# Side-chain replacements in a minibinder for an anti-sigma factor

The target, an anti-sigma factor from unclassified Gammaproteobacteria, possibly one domain of it: MADKRKKIKERRGQTSKLIDHMLVERHQLLALLLQTSSIKAEKPSDTDLDLLNEFCQVLVDYIAAGHFGLYERIVKKKERRKSVAGTAVQVYPEIDETTQIALSFNEKYDPDNAATDLSQLHEDLSGLGVALTTRIEMEDQLIQQLFDASASVRA

The starting binder, 65 residues long: RRRGRRSRRRRRRLRRRILKMMLEIAQYFYEDALEGFKSGDASSEEVEQALALLQSAMEAYAKAQ

In silico complex, binder last:
């Protein structure tokens, strides 16, 4: 089912390419999340700090890819399908909230902001993990609408 | 080494771009909700939700300046 729907959506050209890019970054982000969760916050090594920095970079890249891949058409009034626009309105409050959580994490653990204080890192990673799970569910609902070949009369 | 510094600058620029896009999306949804409310196609609750998201996006963008 999912593979068939993805194949159909890939015939939509540029939007499909942007979503594929976002999904690649999502995979990378989740792998880095697991690695970052193993950092020993009390005595982080230089390698641990490099890992956290890489995680923060991929995090913001993923958030940006989602916004440009999922919402650019709507903001630029290029999306004509009412089911897609309706779903976008429905999921946006949680997309917005999880974006705020991700950007706050990114700012807090920015090396320029004394990032060596990691006392709250694991608590913050746990909250971010919950936020990312919610965001993925919302993104997938919107992606399904974007790729549903039979949803509406080709609106 | 230089890559780390350039990566941090790129990240900060990208965060500002994300916040600007969020503001544009919130403005779009608020205007759409207002038009729907005036035509009877949207509820006052939908307008209130859209306004709250717009206010939050404006605050976040202002803080990133």
């Amino acid at each position: 089912m999912a593979d068939k729907r993805k194949k159909i959506k890939e015939r939509r050209g540029q939007t499909s390419k942007l979503i594929d890019h976002m999904l690649v970054e999502r995979h990378q982000l989740l792998a880095l999340l697991l690695q970052t969760s193993s950092i020993k916050a009390e005595k982080p090594s230089d390698t641990d700090l490099d890992l956290l920095n890489e995680f923060c970079q991929v995090l913001v890249d993923y958030i940006a890819a989602g916004h440009f891949g999922l919402y650019e058409r709507i903001v630029k009034k290029k999306e004509r399908r009412k089911s897609v626009a309706g779903t976008a309105v429905q999921v946006y409050p949680e997309i917005d909230e999880t974006t705020q959580i991700a950007l706050s994490f990114n700012e807090k653990y920015d090396p320029d902001n004394a990032a060596t204080d990691l006392s709250q890192l694991h608590e913050d990673l746990s909250g971010l993990g919950v936020a990312l799970t919610t965001r993925i569910e919302m993104e997938d609902q919107l992606i399904q609408q974007l790729f549903d070949a039979s949803a509406s009369v080709r609106a | 080494r230089r890559r780390g510094r350039r990566s941090r600058r790129r990240r900060r620029r990208l965060r500002r771009r994300i916040l600007k896009m969020m503001l544009e999306i919130a403005q779009y949804f608020y205007e759409d909700a207002l038009e729907g409310f005036k035509s009877g196609d949207a509820s006052s609750e939908e307008v209130e939700q859209a306004l709250a998201l717009l206010q939050s996006a404006m605050e976040a963008y202002a803080k990133a300046q």

The site was mostly helical, and the binder covered it chiefly with helix 1. The arginine-rich start of that helix faced the target's Q57, D61 and N106 and a loop carrying D110 and D112. Further along, the binder's L14, I18, M21 and M22 lay against the target's V60, I63, A64, H67, F68, T99 and L103. Beyond them, binder I25 and F29 met target Y71 and Y92, while L53 of binder helix 2 rested on target P93 and D96.

Every structure and effect on binding described here came from computation, not experiment. Each candidate was built on the best design so far, the incumbent, and compared with it.

## A60T

With A60T, predicted binding was essentially unchanged relative to the incumbent. The alanine, on binder helix 2, had only grazed the target's Q100, and threonine made no lasting contact. Binder M21 picked up target E72 without evident benefit, and the starting design stayed in place.

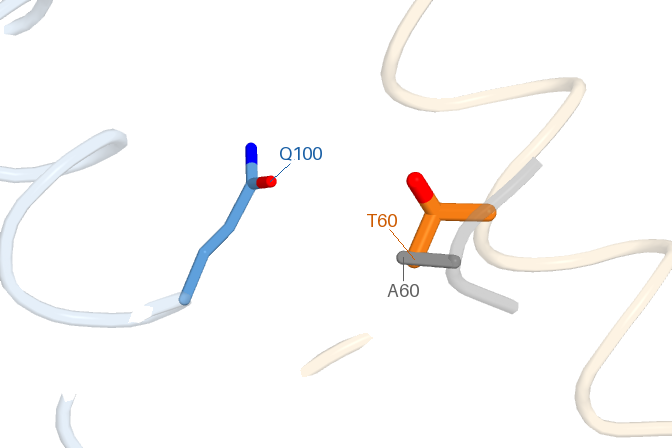
A60T beside the target's Q100, with the old side chain in gray, the new one in orange and target residues in blue. Here and below, any dashes link polar atoms that lie close in one sampled model; only those that persist from model to model count as bonds in the text.

## A50K

The binder bearing A50K was predicted to engage the target more tightly than the incumbent did. This helix 2 alanine had no steady partner, and lysine merely brushed the target's V89. Elsewhere, binder M21 gained target E72, as in the previous candidate, and binder R15 stopped packing on target N106. These small shifts did not explain the gain, but A50K was carried forward.

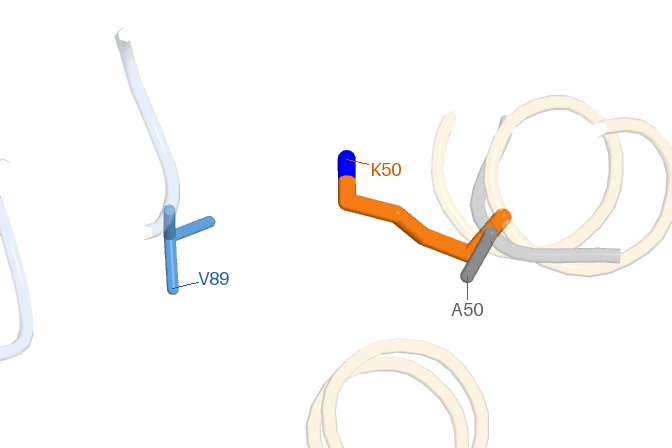
A50K with the target's V89.

## R15Y

What R15Y produced was much weaker predicted binding. The helix 1 arginine had lain on the target's L103, hydrogen-bonded to N106 and formed a salt bridge with D110. Tyrosine kept L103 and found a hydrogen bond to target E107, but lost N106 and D110. A neutral ring was probably a poor substitute for a flexible cation beside this acidic loop. R15 stayed.

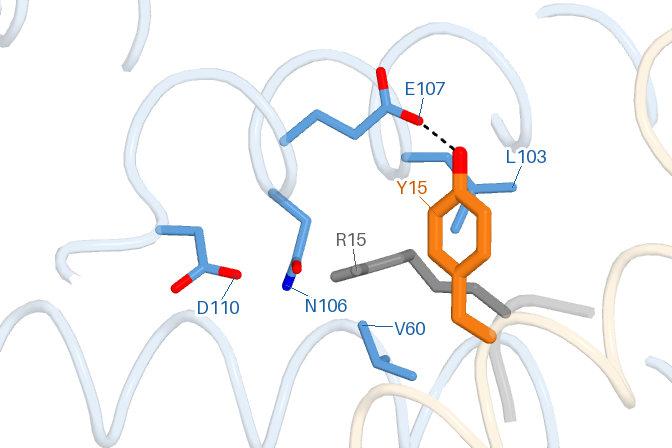
R15Y among the target's V60, L103, N106, E107 and D110.

## R11Q

For R11Q, the prediction was improved binding relative to the incumbent. Arginine at this helix 1 position had hydrogen-bonded to the target's N53 and packed against C56, V60 and N106. Glutamine instead lay against target Q57 and hydrogen-bonded to N106, while binder R15 recovered its packing on that same asparagine. A shorter, neutral amide may have fitted better here and left R15 more room. This candidate became the incumbent.

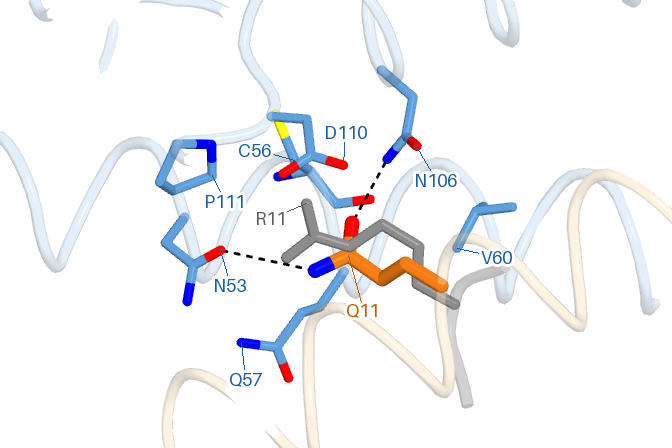
R11Q with the target's N53, C56, Q57, V60, N106 and D110.

## Q11E and S56P

The binder bearing Q11E and S56P was predicted to hold the target far less tightly than the incumbent did. Glutamate lost the hydrogen bond to target N106 and only skimmed that residue, Q57 and V60. Proline removed the serine's hydrogen bond from helix 2 to target Q100. Binder R10 and R12 also lost salt bridges to target D61 and D110, although binder R6 took up D61.

An acid near an acidic surface and a proline within a helix were both plausible liabilities, and their effects could not be separated. Neither was kept.

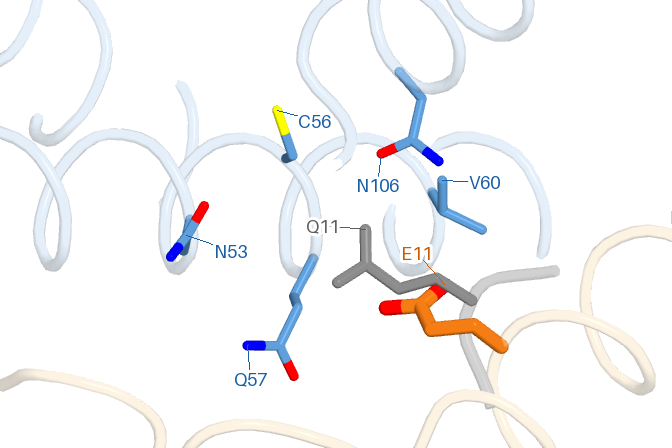
Q11E with the target's N53, C56, Q57, V60 and N106.

## Q11R and M21A

Together, Q11R and M21A produced weaker predicted binding. Arginine returned to the target's N53 and gave up the glutamine's hydrogen bond to N106. Midway along helix 1, alanine still touched target H67 and F68 but no longer reached E72. Since arginine 11 had already fared worse than glutamine, the cost of trimming the methionine remained uncertain. The incumbent stood.

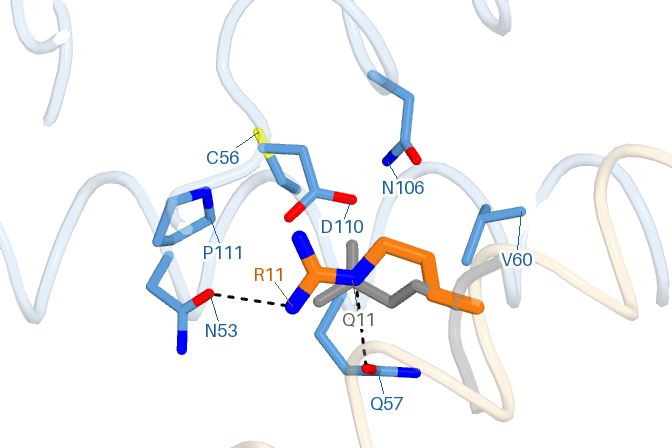
Q11R with the target's N53, C56, Q57, V60, N106 and D110.

## M22L

With M22L, predicted binding weakened relative to the incumbent. The helix 1 methionine had touched the target's H67, D96, T99 and Q100, and leucine kept all but H67. New contacts nearby, including binder I18 with that histidine, did not compensate. Methionine's longer, unbranched chain probably suited the space better than a branched one of similar volume, and it was retained.

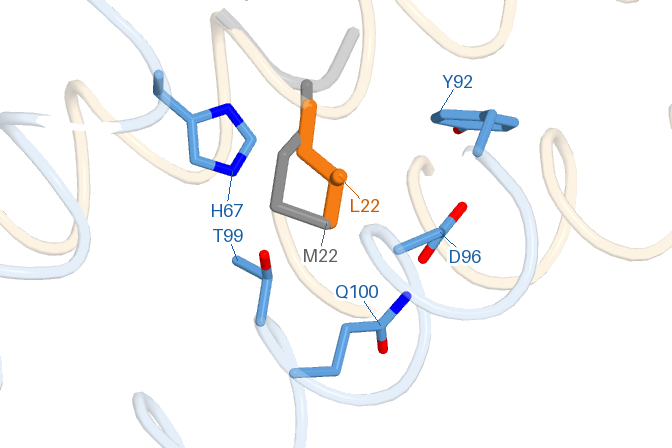
M22L among the target's H67, Y92, D96, T99 and Q100.

## L14V and R15E

The binder bearing L14V and R15E was expected to engage the target less tightly than the incumbent did. Leucine had spanned the target's V60, D61, A64 and F68, whereas valine reached only V60. Glutamate packed on target V60 and L103 but lost the arginine's links to N106, E107 and D110, and binder Q11 also let go of N106. Charge reversal beside the acidic loop was a likely cause, though the shorter valine may have contributed. Both were dropped.

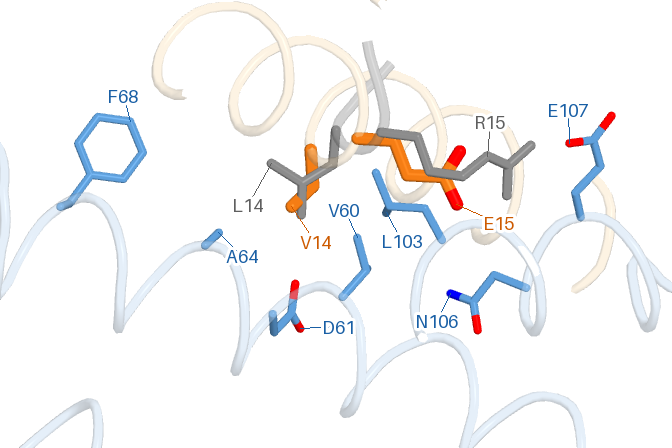
L14V and R15E with the target's V60, D61, A64, F68, L103, N106 and E107.

## A26N and F29Y

What A26N and F29Y produced was tighter predicted binding. Both sat in the later part of helix 1. Alanine 26 had made no steady contact, whereas asparagine hydrogen-bonded to the target's D96. Tyrosine kept the phenylalanine's packing on target Y71, V89 and Y92 and added V75. Binder E24 also formed a salt bridge with target K76, and binder I18 reached target H67.

A donor facing an aspartate and a slightly longer aromatic group both made chemical sense, but neither could take the credit alone. The pair entered the incumbent.

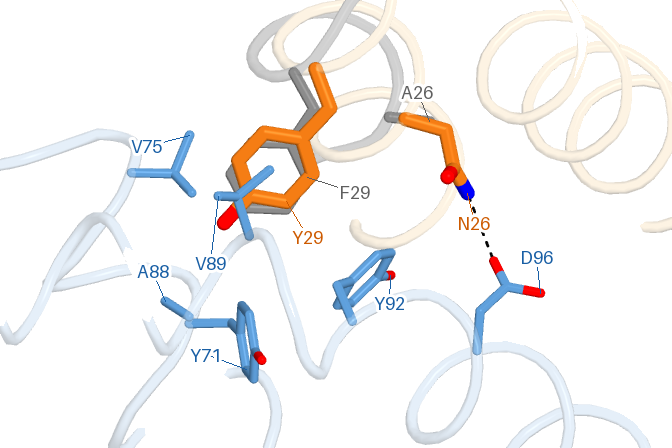
A26N and F29Y with the target's Y71, V75, A88, V89, Y92 and D96.

## L14Q

For L14Q, predicted binding was about the same as the incumbent's. Leucine had packed on the target's V60 and A64; glutamine kept V60 and exchanged A64 for a hydrogen bond to D61. At this boundary between greasy and charged surface, the polar contact apparently offset the lost packing. Leucine stayed.

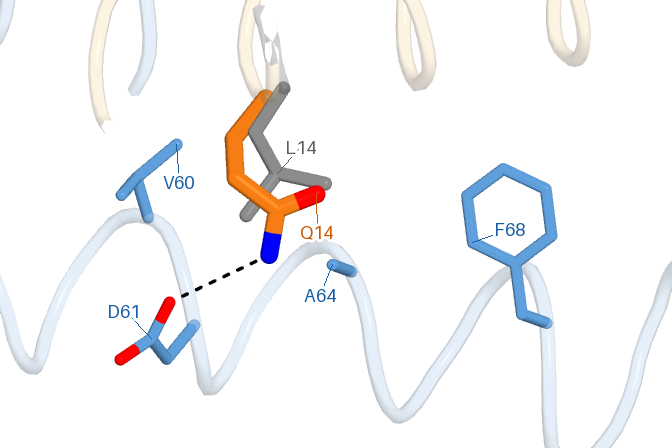
L14Q with the target's V60, D61, A64 and F68.

## Y29L and S56Q

The binder bearing Y29L and S56Q was predicted to engage the target less tightly than the incumbent did. Leucine held the target's V89 and Y92 but lost Y71 and V75, probably lacking the ring's reach. On helix 2, glutamine scarcely met target Q100, to which serine had hydrogen-bonded. Either loss could have mattered, and neither replacement was kept.

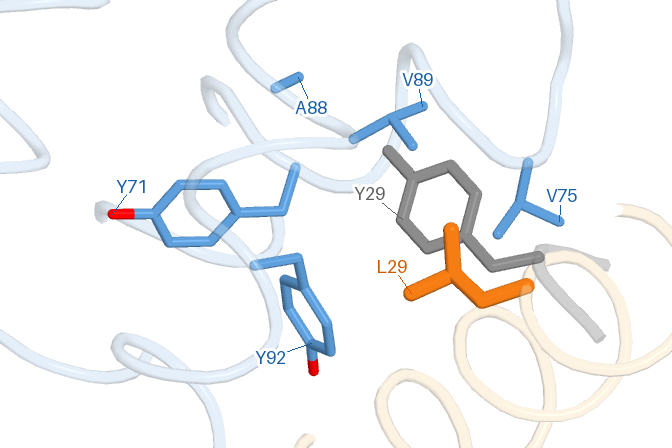
Y29L with the target's Y71, V75, A88, V89 and Y92.

## S44A

S44A left predicted binding essentially unaltered. This helix 2 position lay away from the target, and neither serine nor alanine made a steady contact. The incumbent remained.

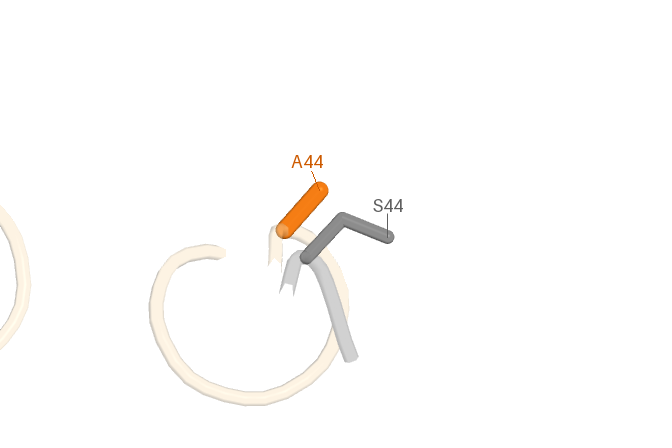
S44A, with no target residue close enough to be drawn.

## A60R

With A60R, predicted binding was about level with the incumbent's. Unlike alanine, arginine reached from helix 2 to the target's Q100, packing against it and making a hydrogen bond. Binder M22 lost its own contact with Q100, however, so one interaction may simply have displaced another. A60R was not adopted.

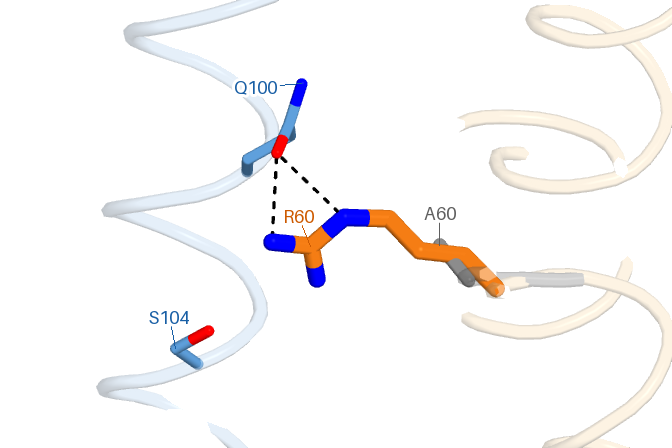
A60R with the target's Q100 and S104.

## L23R

The binder bearing L23R was predicted to engage the target about as tightly as the incumbent did. Although next to binder M22 on helix 1, neither leucine nor arginine had a steady target partner, so the added charge seemed to matter little. Leucine was retained.

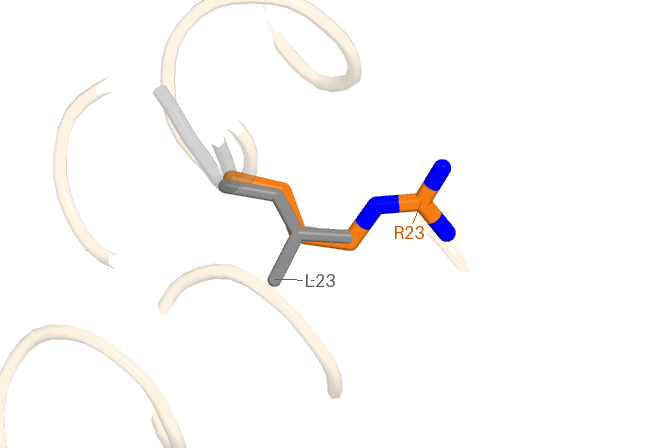
L23R, with no target residue near enough to be shown.

## Q55E and A60R

What Q55E and A60R produced was little change in predicted binding. Helix 2 position 55 made no lasting target contact as either amide or acid. Arginine 60 again bonded to the target's Q100 while binder M22 lost it, and binder I18 also slipped off target H67. As with A60R alone, the new hydrogen bond brought no net benefit, and the incumbent stood.

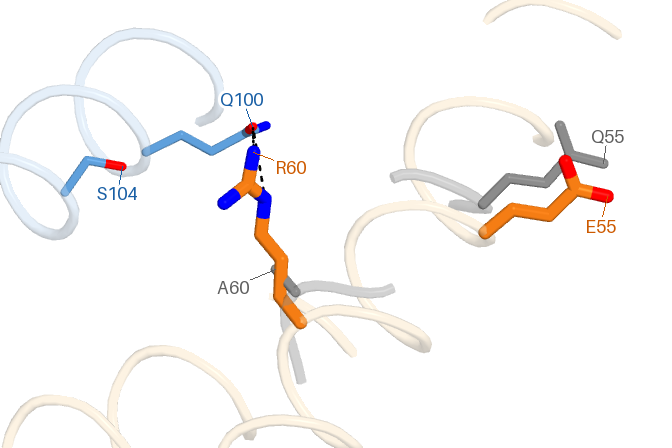
Q55E and A60R, with the target's Q100 and S104.

## Q11R and Y29F

For Q11R with Y29F, predicted binding weakened relative to the incumbent. Arginine made extensive contacts, including hydrogen bonds to the target's N53 and a salt bridge with D110, but lacked the glutamine's hydrogen bond to N106. Phenylalanine lost target V75, and binder R15 and I18 lost target E107 and H67, respectively. The result agreed with the earlier preference for glutamine despite arginine's richer contacts, but left the tyrosine hydroxyl's own worth unsettled. Neither reversion was kept.

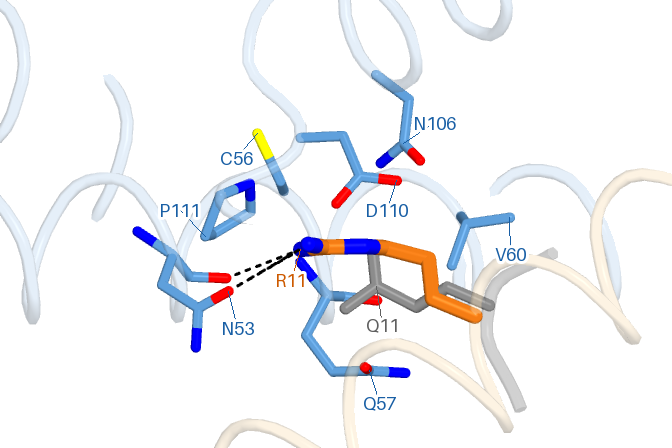
Q11R among the target's N53, C56, Q57, V60, N106, D110 and P111.

## M22F and Y29F

The binder bearing M22F and Y29F was predicted to engage the target far less tightly than the incumbent did. The complex could not be modelled with confidence, so the new contacts were unknown. Phenylalanine 29 had been accommodated in earlier designs, which cast suspicion on position 22, where a rigid ring may not have fitted between the target's H67, D96, T99 and Q100. That reading was not tested separately, and both replacements were discarded.

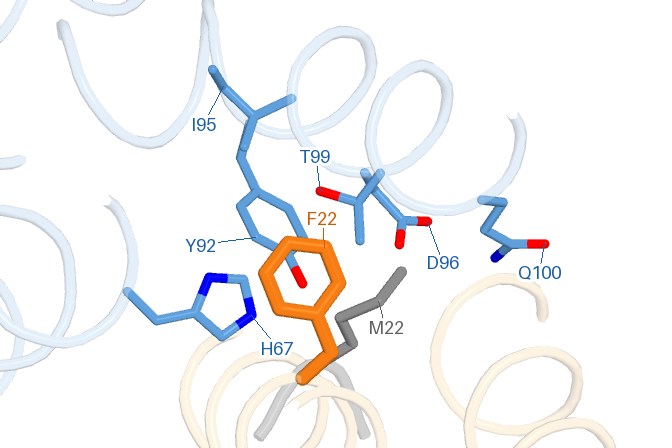
M22F with the target's H67, Y92, I95, D96, T99 and Q100.

## R2P

R2P produced no appreciable change in predicted binding. Neither residue had a steady hold on the target, and proline is generally tolerated in the first turn of a helix, where this one sat. The incumbent was kept.

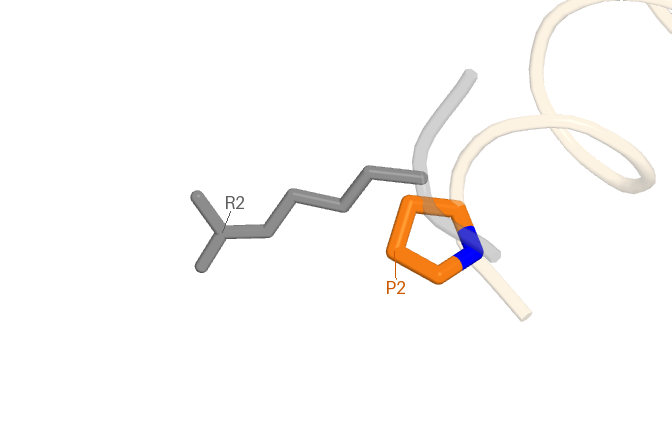
R2P, with no target residue close enough to appear.

## I18F

With I18F, predicted binding fell far below the incumbent's. Isoleucine had nestled among the target's I63, A64, H67 and L103, in the middle of the interface. With phenylalanine, no reliable bound arrangement emerged. The likeliest inference was that the ring overfilled a snug hydrophobic space, and isoleucine stayed.

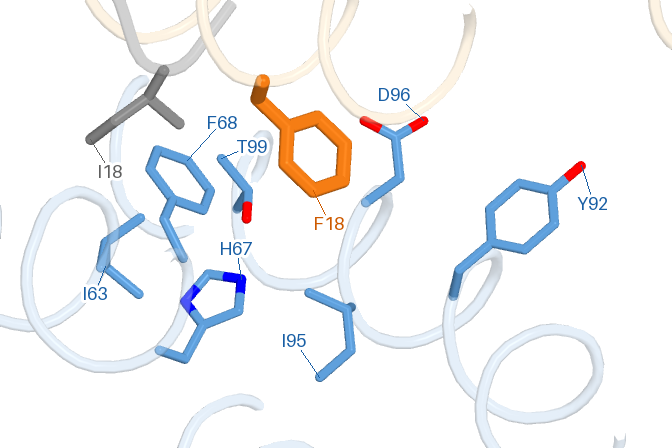
I18F with the target's I63, H67, F68, Y92, I95, D96 and T99.

## The resulting design

The best design carried R11Q, A26N, F29Y and A50K. Its interface was modelled with confidence, and its predicted binding was far better than that of the starting design.

Its sequence: RRRGRRSRRRQRRLRRRILKMMLEINQYYYEDALEGFKSGDASSEEVEQKLALLQSAMEAYAKAQ

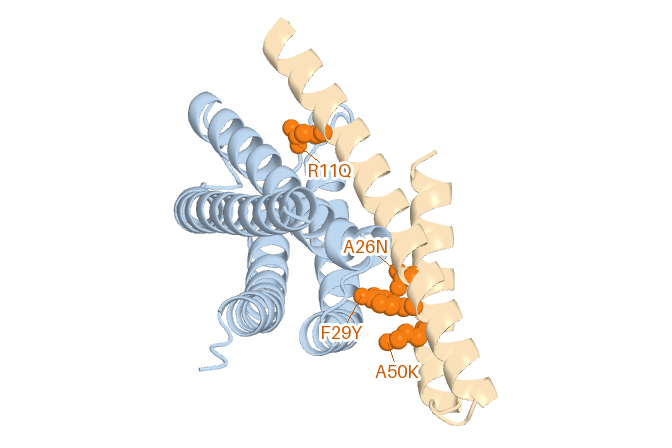
The whole final complex, with the target in pale blue, the binder in pale orange and side chains that differ from the start as orange spheres.

## What this target wants from a binder

The predictions favored a long helix with a polar start and a closely fitted hydrophobic middle. At the polar end, they preferred a neutral glutamine at binder position 11, hydrogen-bonded to target N106, and arginine at 15, paired with target D110. Binder R8, R10 and R12 also met target aspartates, though they were never varied. In the middle, the preference was for isoleucine at 18, against target I63, A64, H67 and L103, and methionine at 22, between target H67 and T99. Binder position 14 accepted leucine or glutamine.

Further along, the predictions favored asparagine at binder position 26, facing target D96, together with tyrosine at 29, against target Y71, V75, V89 and Y92. On helix 2, lysine at 50 helped for no clear structural reason, while the replacements at 44, 55 and 60 offered nothing.

The clearest things to avoid in the binder were phenylalanine at 18, leucine at 22, tyrosine at 15 and arginine at 11. Acids at 11 or 15, valine at 14, alanine at 21, phenylalanine at 22, leucine at 29 and proline or glutamine at 56 were also disfavored, but only in combinations that left their individual costs uncertain.